The starting design is an 84-residue helical minibinder, modelled against a 4Fe-4S ferredoxin-type domain-containing protein from Terrisporobacter sp.

Target sequence: MINNKELTYEDELKIEKIRKDLSGNFCRRCEYCLPCPKSINIPQNFLLEGYYTRYNLKEWALERYESLGDAKASKCIECGICEEKCPYNLPIRSMLKNVCEKLENR

Starting design: QSLMEILFEFANSKDPKERLRLIRKTYREHIKDASPEKVAEEIEKEGKKFKEDELFEMMDLVKLLLGDKISLKEMSRILKRVLQ

Computed backbone of the complex, before any changes:
């Protein structure tokens, strides 16, 4: 076993913040929400928003988003079926609105 | 336990307590005192072995733990190369 350094108080605060950031509305791309009645590729929309926002791969994400065509978040009719299926109880409708705001309504 | 093995376990964990344990373990064992360049090299070397969705979560954790020690440009380069 490698001799580990004790974690400081500041280290523990950092770790807790990361846990909180990663435990929120974080899609795990399991696909249980599919099929969407409007054929939205829900996990792919969230993945592309992640590339856009967290990794600043804006042109990359936008090119792939446009290639989704009819599978884009903007097709959402807010029926809520996906949220009933999600094992993580994600607020998918509001998350899809965020995708639209970031990737279409910039 | 290697960095990539811990990250893989994290990406596939659903239990909040287990995820916290793995975040703590990753930081303590592989990030806190590590060269950011060596961390990046290991991900680039081994990253293609993993599915895209697993890799995405693994990279998210590494980016958050390294913070300012790795540039967004470098993270983007690694992702593009690994995801080809």
């Amino acid at each position: 076993m490698i001799n580990n350094k004790e974690l400081t108080y500041e280290d523990e605060l950092k770790i807790e913040k990361i846990r909180k950031d990663l435990s929120g509305n974080f899609c795990r791309r399991c696909e249980y929400c599919l099929p969407c009645p409007k054929s939205i590729n829900i996990p792919q929309n969230f993945l592309l928003e992640g590339y856009y926002t967290r990794y600043n791969l804006k042109e990359w994400a936008l090119e792939r988003y446009e290639s989704l065509g009819d599978a884009k978040a903007s097709k959402c009719i807010e029926c809520g079926i996906c949220e009933e299926k999600c094992p993580y109880n994600l607020p998918i409708r509001s998350m899809l609105k965020n995708v639209c705001e970031k990737l279409e309504n910039r | 336990q290697s960095l990539m093995e811990i990250l893989f376990e994290f990406a596939n964990s659903k239990d909040p307590k287990e995820r916290l344990r793995l975040i703590r373990k990753t930081y303590r064992e592989h990030i806190k005192d590590a060269s950011p360049e060596k961390v990046a090299e290991e991900i680039e070397k081994e990253g293609k072995k993993f599915k895209e969705d697993e890799l995405f979560e693994m990279m998210d954790l590494v980016k958050l733990l390294l913070g300012d020690k790795i540039s967004l440009k470098e993270m983007s380069r690694i992702l593009k190369r690994v995801l080809q």

The binder's second helix lies along the target's Leu7, Ile15 and Ile18, while its fourth and fifth helices gather around the target's Tyr51 and Tyr55. Salt bridges flank these patches. Nothing here is measured in a lab: a model computes every structure and judges every outcome. Each round makes replacements in the binder, building on the best design so far and being compared with it.

The first round changes glutamate 52 to isoleucine, which is predicted to impair binding. In the fourth helix, the glutamate hydrogen-bonds to the target's Tyr51. Isoleucine has no polar group to offer, a possible cause, though the variant cannot be placed reliably.

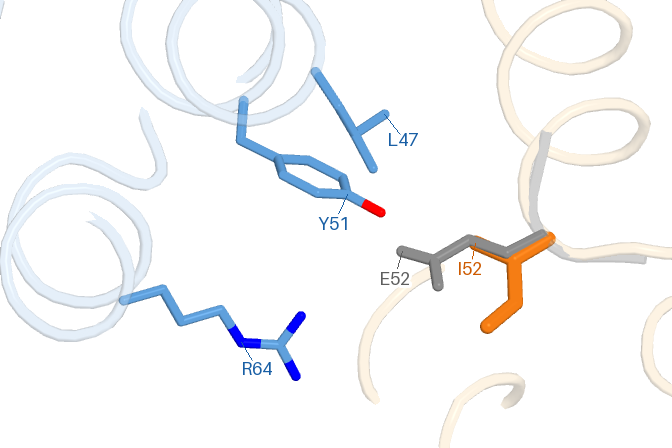
Glutamate 52 (gray) to isoleucine (orange), overlaid on the earlier pose, with the target's Leu47, Tyr51 and Arg64 in blue. Throughout, dashed lines are the polar contacts of just the one model drawn; the text follows the consensus of the predictions, so the two can differ.

Phenylalanine 56 to tryptophan leaves predicted binding essentially unchanged. This fourth-helix residue rests against the target's Leu47, Gly50, Tyr51, Arg54 and Tyr55. The larger ring also reaches the target's Phe26 and Arg29, apparently to no advantage, and phenylalanine stays.

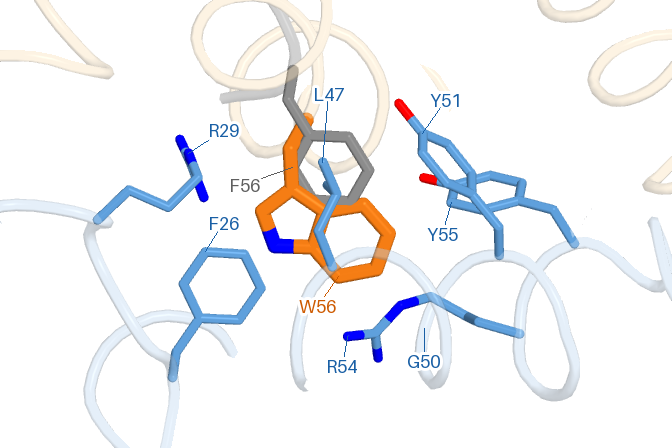
Phenylalanine 56 to tryptophan, among the target's Phe26, Arg29, Leu47, Tyr51 and Tyr55.

In the fifth helix, serine 76 to tryptophan is predicted to impair binding. Serine hydrogen-bonds to the backbone of the target's Tyr55 and touches its Leu57. The variant's placement is uncertain, but a bulky ring probably cannot stand in for a small hydroxyl so near the backbone.

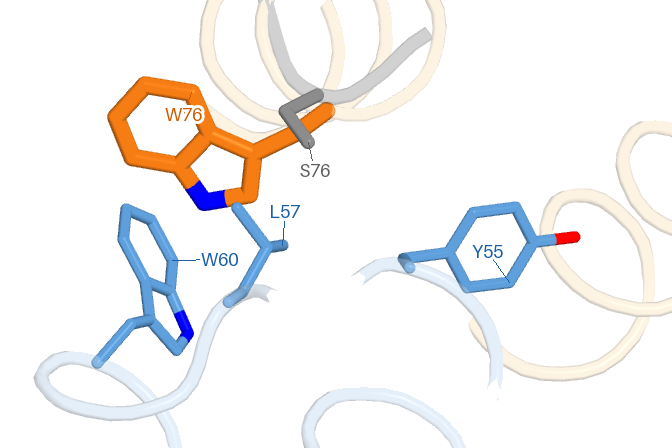
Serine 76 to tryptophan, overlaid on the earlier pose near the target's Tyr55, Leu57 and Trp60.

Phenylalanine 56 to isoleucine is predicted to improve binding greatly and is carried forward. Isoleucine gives up the target's Arg54 but keeps Leu47, Gly50, Tyr51 and Tyr55. Elsewhere, the binder gains hydrogen bonds to the target's Arg28 and Leu22 while losing polar links to Arg29. A compact, branched side chain may let the helices settle better than either ring does.

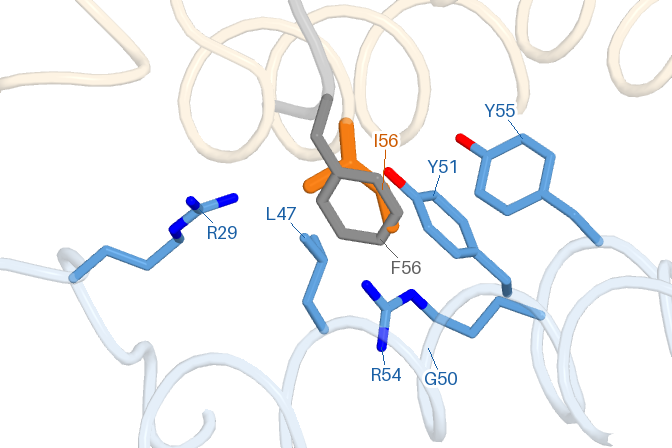
Phenylalanine 56 to isoleucine, beside the target's Leu47, Gly50, Tyr51, Arg54 and Tyr55.

Leucine 72 to tryptophan is predicted to impair binding severely. The fifth-helix leucine leans on the target's Tyr55. Tryptophan adds contact with Arg54, but other binder residues lose their packing on the target's Tyr51 and Trp60, suggesting that its bulk shifts the binder.

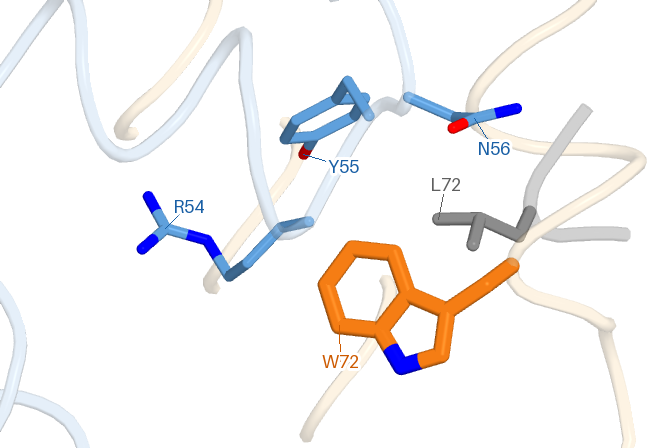
Leucine 72 to tryptophan, near the target's Arg54, Tyr55 and Asn56.

With leucine 72 to phenylalanine, the model expects a large impairment too. The ring meets the target's Arg54 instead of Tyr55, and the binder's Met75 picking up Tyr55 does not seem to compensate.

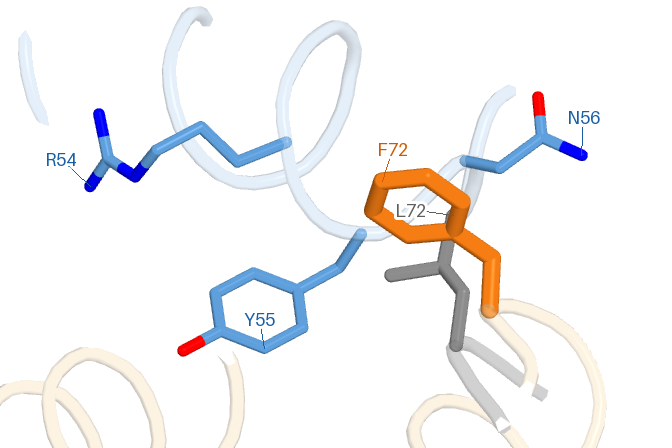
Leucine 72 to phenylalanine, near the target's Arg54, Tyr55 and Asn56.

In the second helix, leucine 20 to glutamate is predicted to impair binding. Glutamate keeps leucine's contact with the target's Arg19 and adds a salt bridge to it, but also approaches the target's Glu16. Repulsion between the acids may outweigh the new pairing.

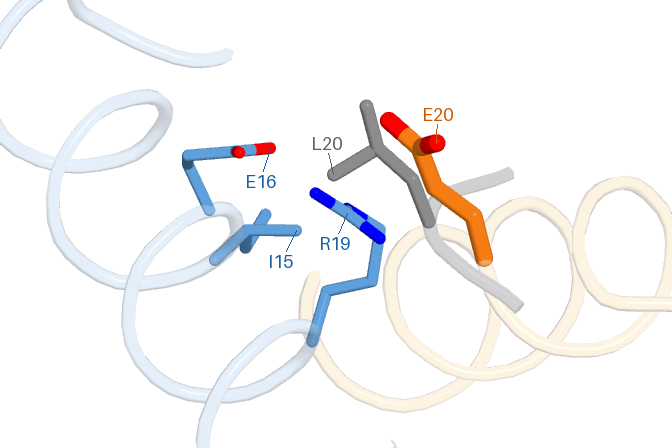
Leucine 20 to glutamate, with the target's Ile15, Glu16 and Arg19.

Leucine 72 to tyrosine is predicted to impair binding heavily, and yields no dependable pose. Every aromatic tried here fares poorly, so the space beside the target's Tyr55 seems better suited to leucine's smaller, flexible shape.

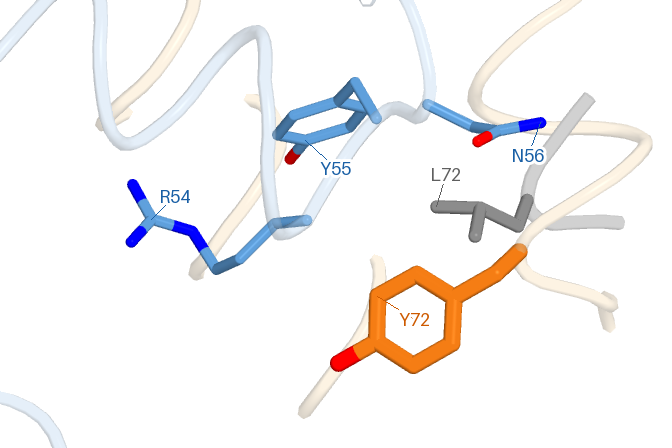
Leucine 72 to tyrosine, near the target's Arg54, Tyr55 and Asn56.

Changing tyrosine 27 to glutamine is predicted to impair binding sharply. From the second helix, tyrosine covers the target's Leu7, Asp11, Lys14 and Ile15 and hydrogen-bonds to Asp11. The variant's position is unresolved, but glutamine, though able to hydrogen-bond, presumably cannot replace the ring's broad surface.

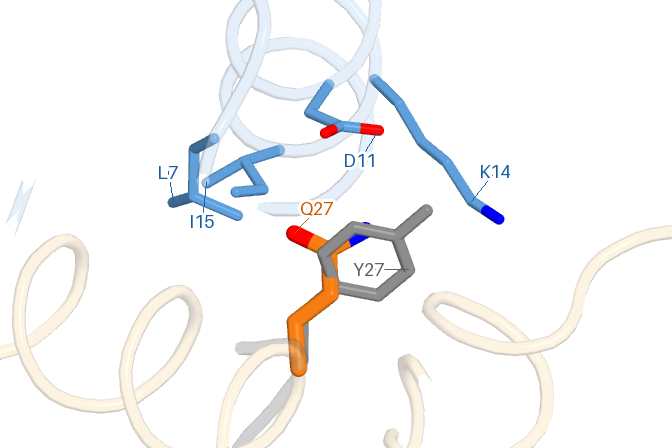
Tyrosine 27 to glutamine, overlaid on the earlier pose by the target's Leu7, Asp11, Lys14 and Ile15.

Methionine 59 to glutamine, in the fourth helix, is predicted to impair binding. Methionine only grazes the target's Tyr55, whereas the new residue packs against it and makes a backbone hydrogen bond. Contacts with the target's Leu22, Tyr51 and Arg54 are lost elsewhere, perhaps cancelling the local gain.

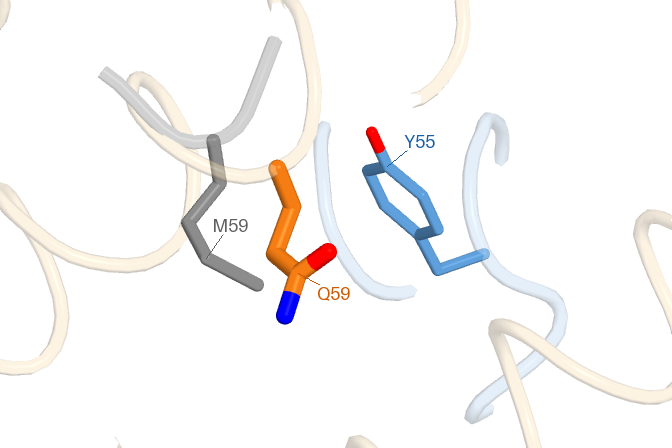
Methionine 59 to glutamine, beside the target's Tyr55.

Shortening isoleucine 23 to valine is predicted to impair binding greatly. Isoleucine reaches from the second helix to the target's Ile15, Ile18 and Arg19. Valine, one carbon smaller, scarcely brushes this patch, and looser hydrophobic packing is the likely cost.

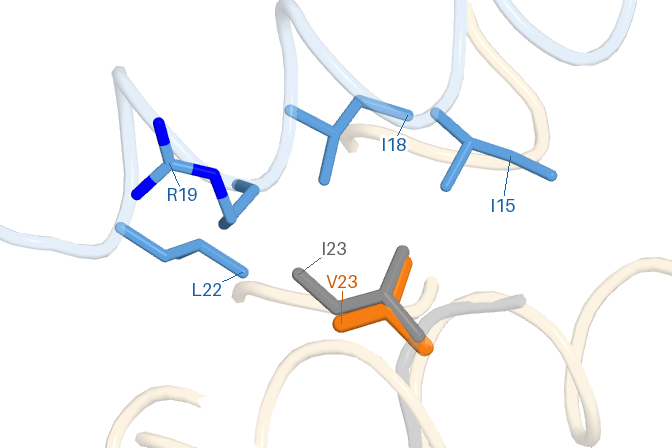
Isoleucine 23 to valine, facing the target's Ile15, Ile18, Arg19 and Leu22.

Leucine 64 to histidine is predicted to improve binding and joins the best design so far. Both side chains sit against the target's Ile18 and Leu22 from the fourth helix, so local contacts do not explain the gain. Farther off, the binder's Glu52 and Ile56 make new backbone hydrogen bonds with the target's Tyr51, while Glu52 loses its earlier bond there.

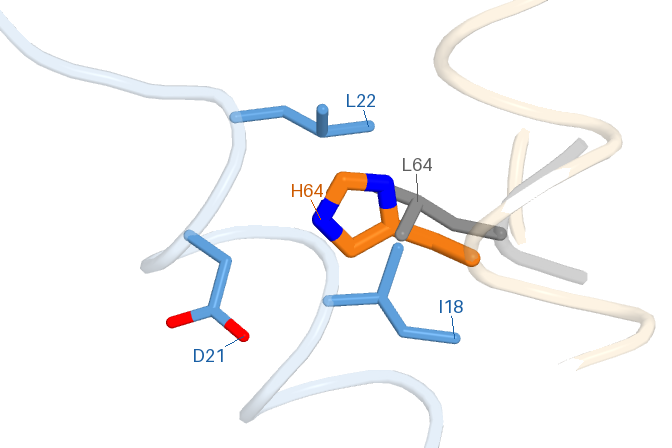
Leucine 64 to histidine, by the target's Ile18, Asp21 and Leu22.

Together, arginine 24 to methionine, methionine 59 to phenylalanine and lysine 63 to arginine are predicted to impair binding severely. The binder's Met24 keeps its packing on the target's Leu7 and Ile15 but forfeits the salt bridge to Glu12. Position 59 retains its contacts with the target's Tyr55. The binder's Arg63 hydrogen-bonds to that tyrosine but brings positive charge near the target's Arg54. Either electrostatic change could contribute.

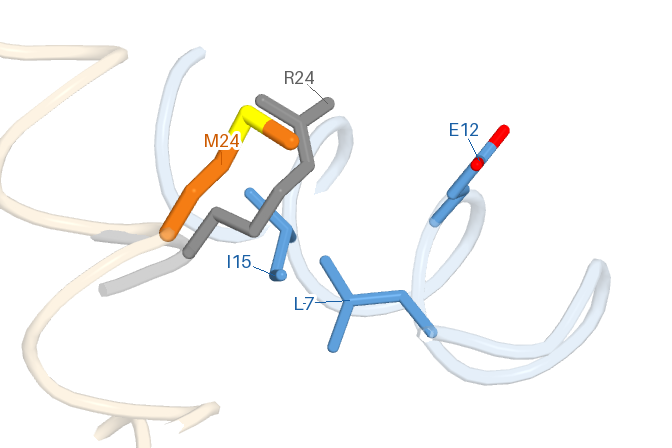
Arginine 24 to methionine, with the target's Leu7, Glu12 and Ile15.

A large impairment of binding is predicted for leucine 83 to arginine. This fifth-helix leucine nestles against the target's Tyr51 and Trp60. Arginine still touches Trp60 but trades packing on Tyr51 for a hydrogen bond, and the binder's Glu52 loses Trp60. This aromatic patch probably prefers a nonpolar partner.

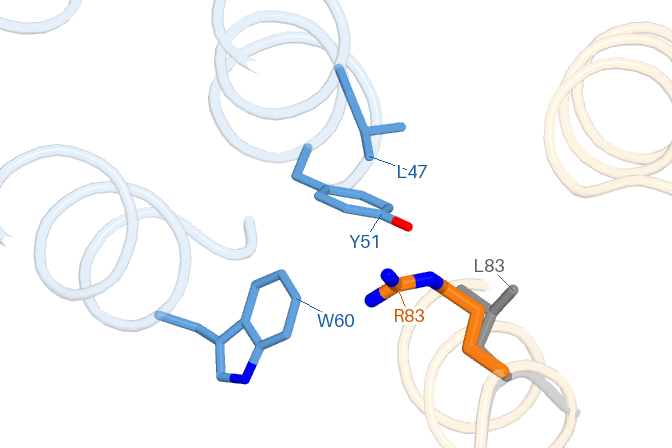
Leucine 83 to arginine near the target's Leu47, Tyr51 and Trp60, with the earlier binder overlaid on the new pose.

The next round combines arginine 19 to valine, isoleucine 23 to valine and leucine 79 to tyrosine, and is predicted to impair binding greatly. The binder's Val19 removes a positive charge near the target's Arg28 and touches Tyr88. Its Tyr79 keeps leucine's contacts with the target's Tyr51, Tyr55 and Leu57 and adds a hydrogen bond to Tyr51. Its Val23 loses the target's Ile15 and Arg19. Having fared badly alone, that replacement is the main suspect, though the others are not cleared.

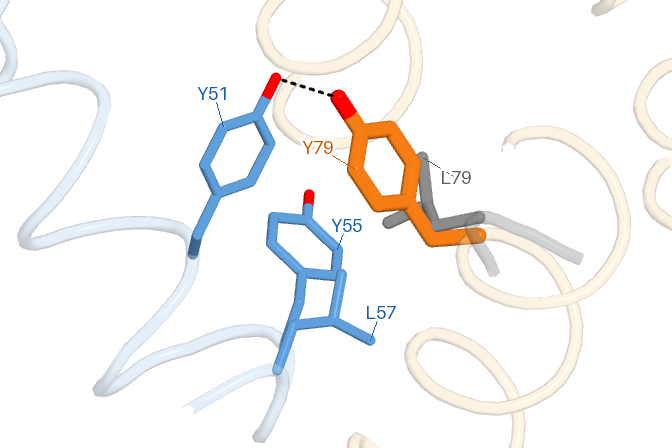
Leucine 79 to tyrosine, against the target's Tyr51, Tyr55 and Leu57.

Arginine 19 to glutamine, leucine 20 to lysine and glutamate 52 to tyrosine are jointly predicted to improve binding, and all are kept. The binder's Gln19 exchanges repulsion with the target's Arg28 for hydrogen bonds to Arg28 and Tyr88. Its Lys20 forms a salt bridge with the target's Glu16, which glutamate seemed to repel. Its Tyr52 gives up a salt bridge to the target's Arg64 but spreads over Leu47, Tyr51, Trp60 and Arg64 and hydrogen-bonds to Gln44. Each change is plausible, but none can be credited individually.

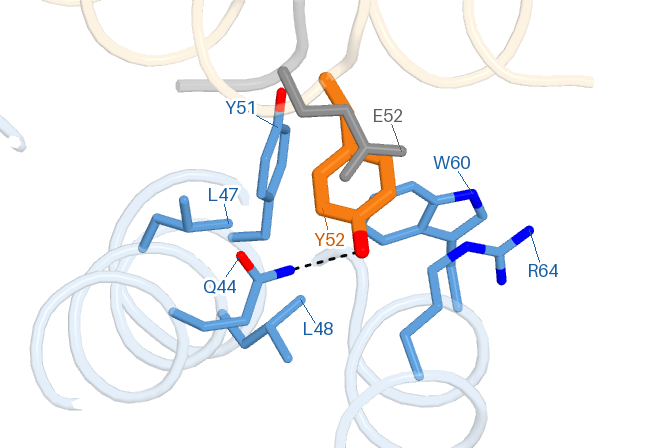
Glutamate 52 to tyrosine, among the target's Gln44, Leu47, Tyr51, Trp60 and Arg64.

Glutamate 57 to glutamine, aspartate 60 to valine and lysine 80 to leucine together are predicted to impair binding heavily. Beforehand, the binder's Glu57 pairs with the target's Arg28 and Arg29, its Asp60 pairs with Arg54 and hydrogen-bonds to Tyr55, and its Lys80 touches Leu57. The variant has no trustworthy pose. Removing both acids from this positive surface is a likely cause, although the effects cannot be separated.

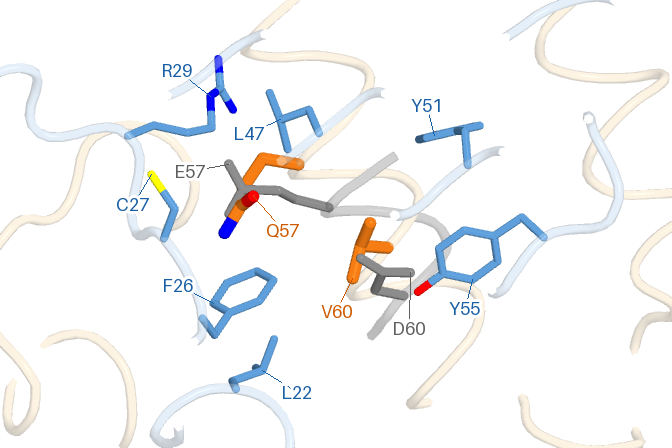
Glutamate 57 to glutamine and aspartate 60 to valine, near the target's Phe26, Arg29, Tyr51 and Tyr55.

The best design overall carries Gln19, Lys20, Tyr52, Ile56 and His64. It has a confidently modelled interface and is predicted to bind far better than the start.

Final design: QSLMEILFEFANSKDPKEQKRLIRKTYREHIKDASPEKVAEEIEKEGKKFKYDELIEMMDLVKHLLGDKISLKEMSRILKRVLQ

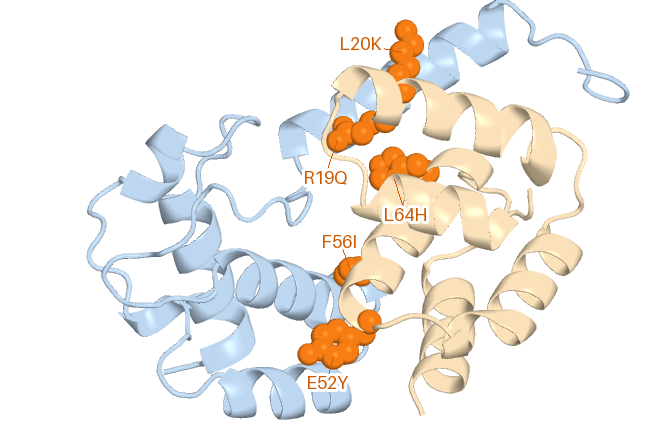
The final complex, with the target pale blue, the binder pale orange and side chains that differ from the start as orange spheres.

Against this target, the predictions favor closely fitted packing on two patches. On the one around the target's Ile15, they favor isoleucine at binder position 23 and tyrosine at 27. Around the target's Tyr51, Tyr55 and Trp60, they favor isoleucine at binder position 56, leucine at 72 and 83, and a small serine at 76. Histidine is preferred to leucine at 64, and in the final model it hydrogen-bonds to the target's Asp21.

The evidence on charge comes mostly from grouped replacements and is less certain. It favors positive residues at binder positions 20 and 24, facing the target's Glu16 and Glu12, and acids at 57 and 60, facing its arginines, along with glutamine at 19 and tyrosine at 52. The predictions discourage aromatic bulk at binder positions 72 and 76, smaller side chains at 23 and 27, an acid at 20 and arginine at 83.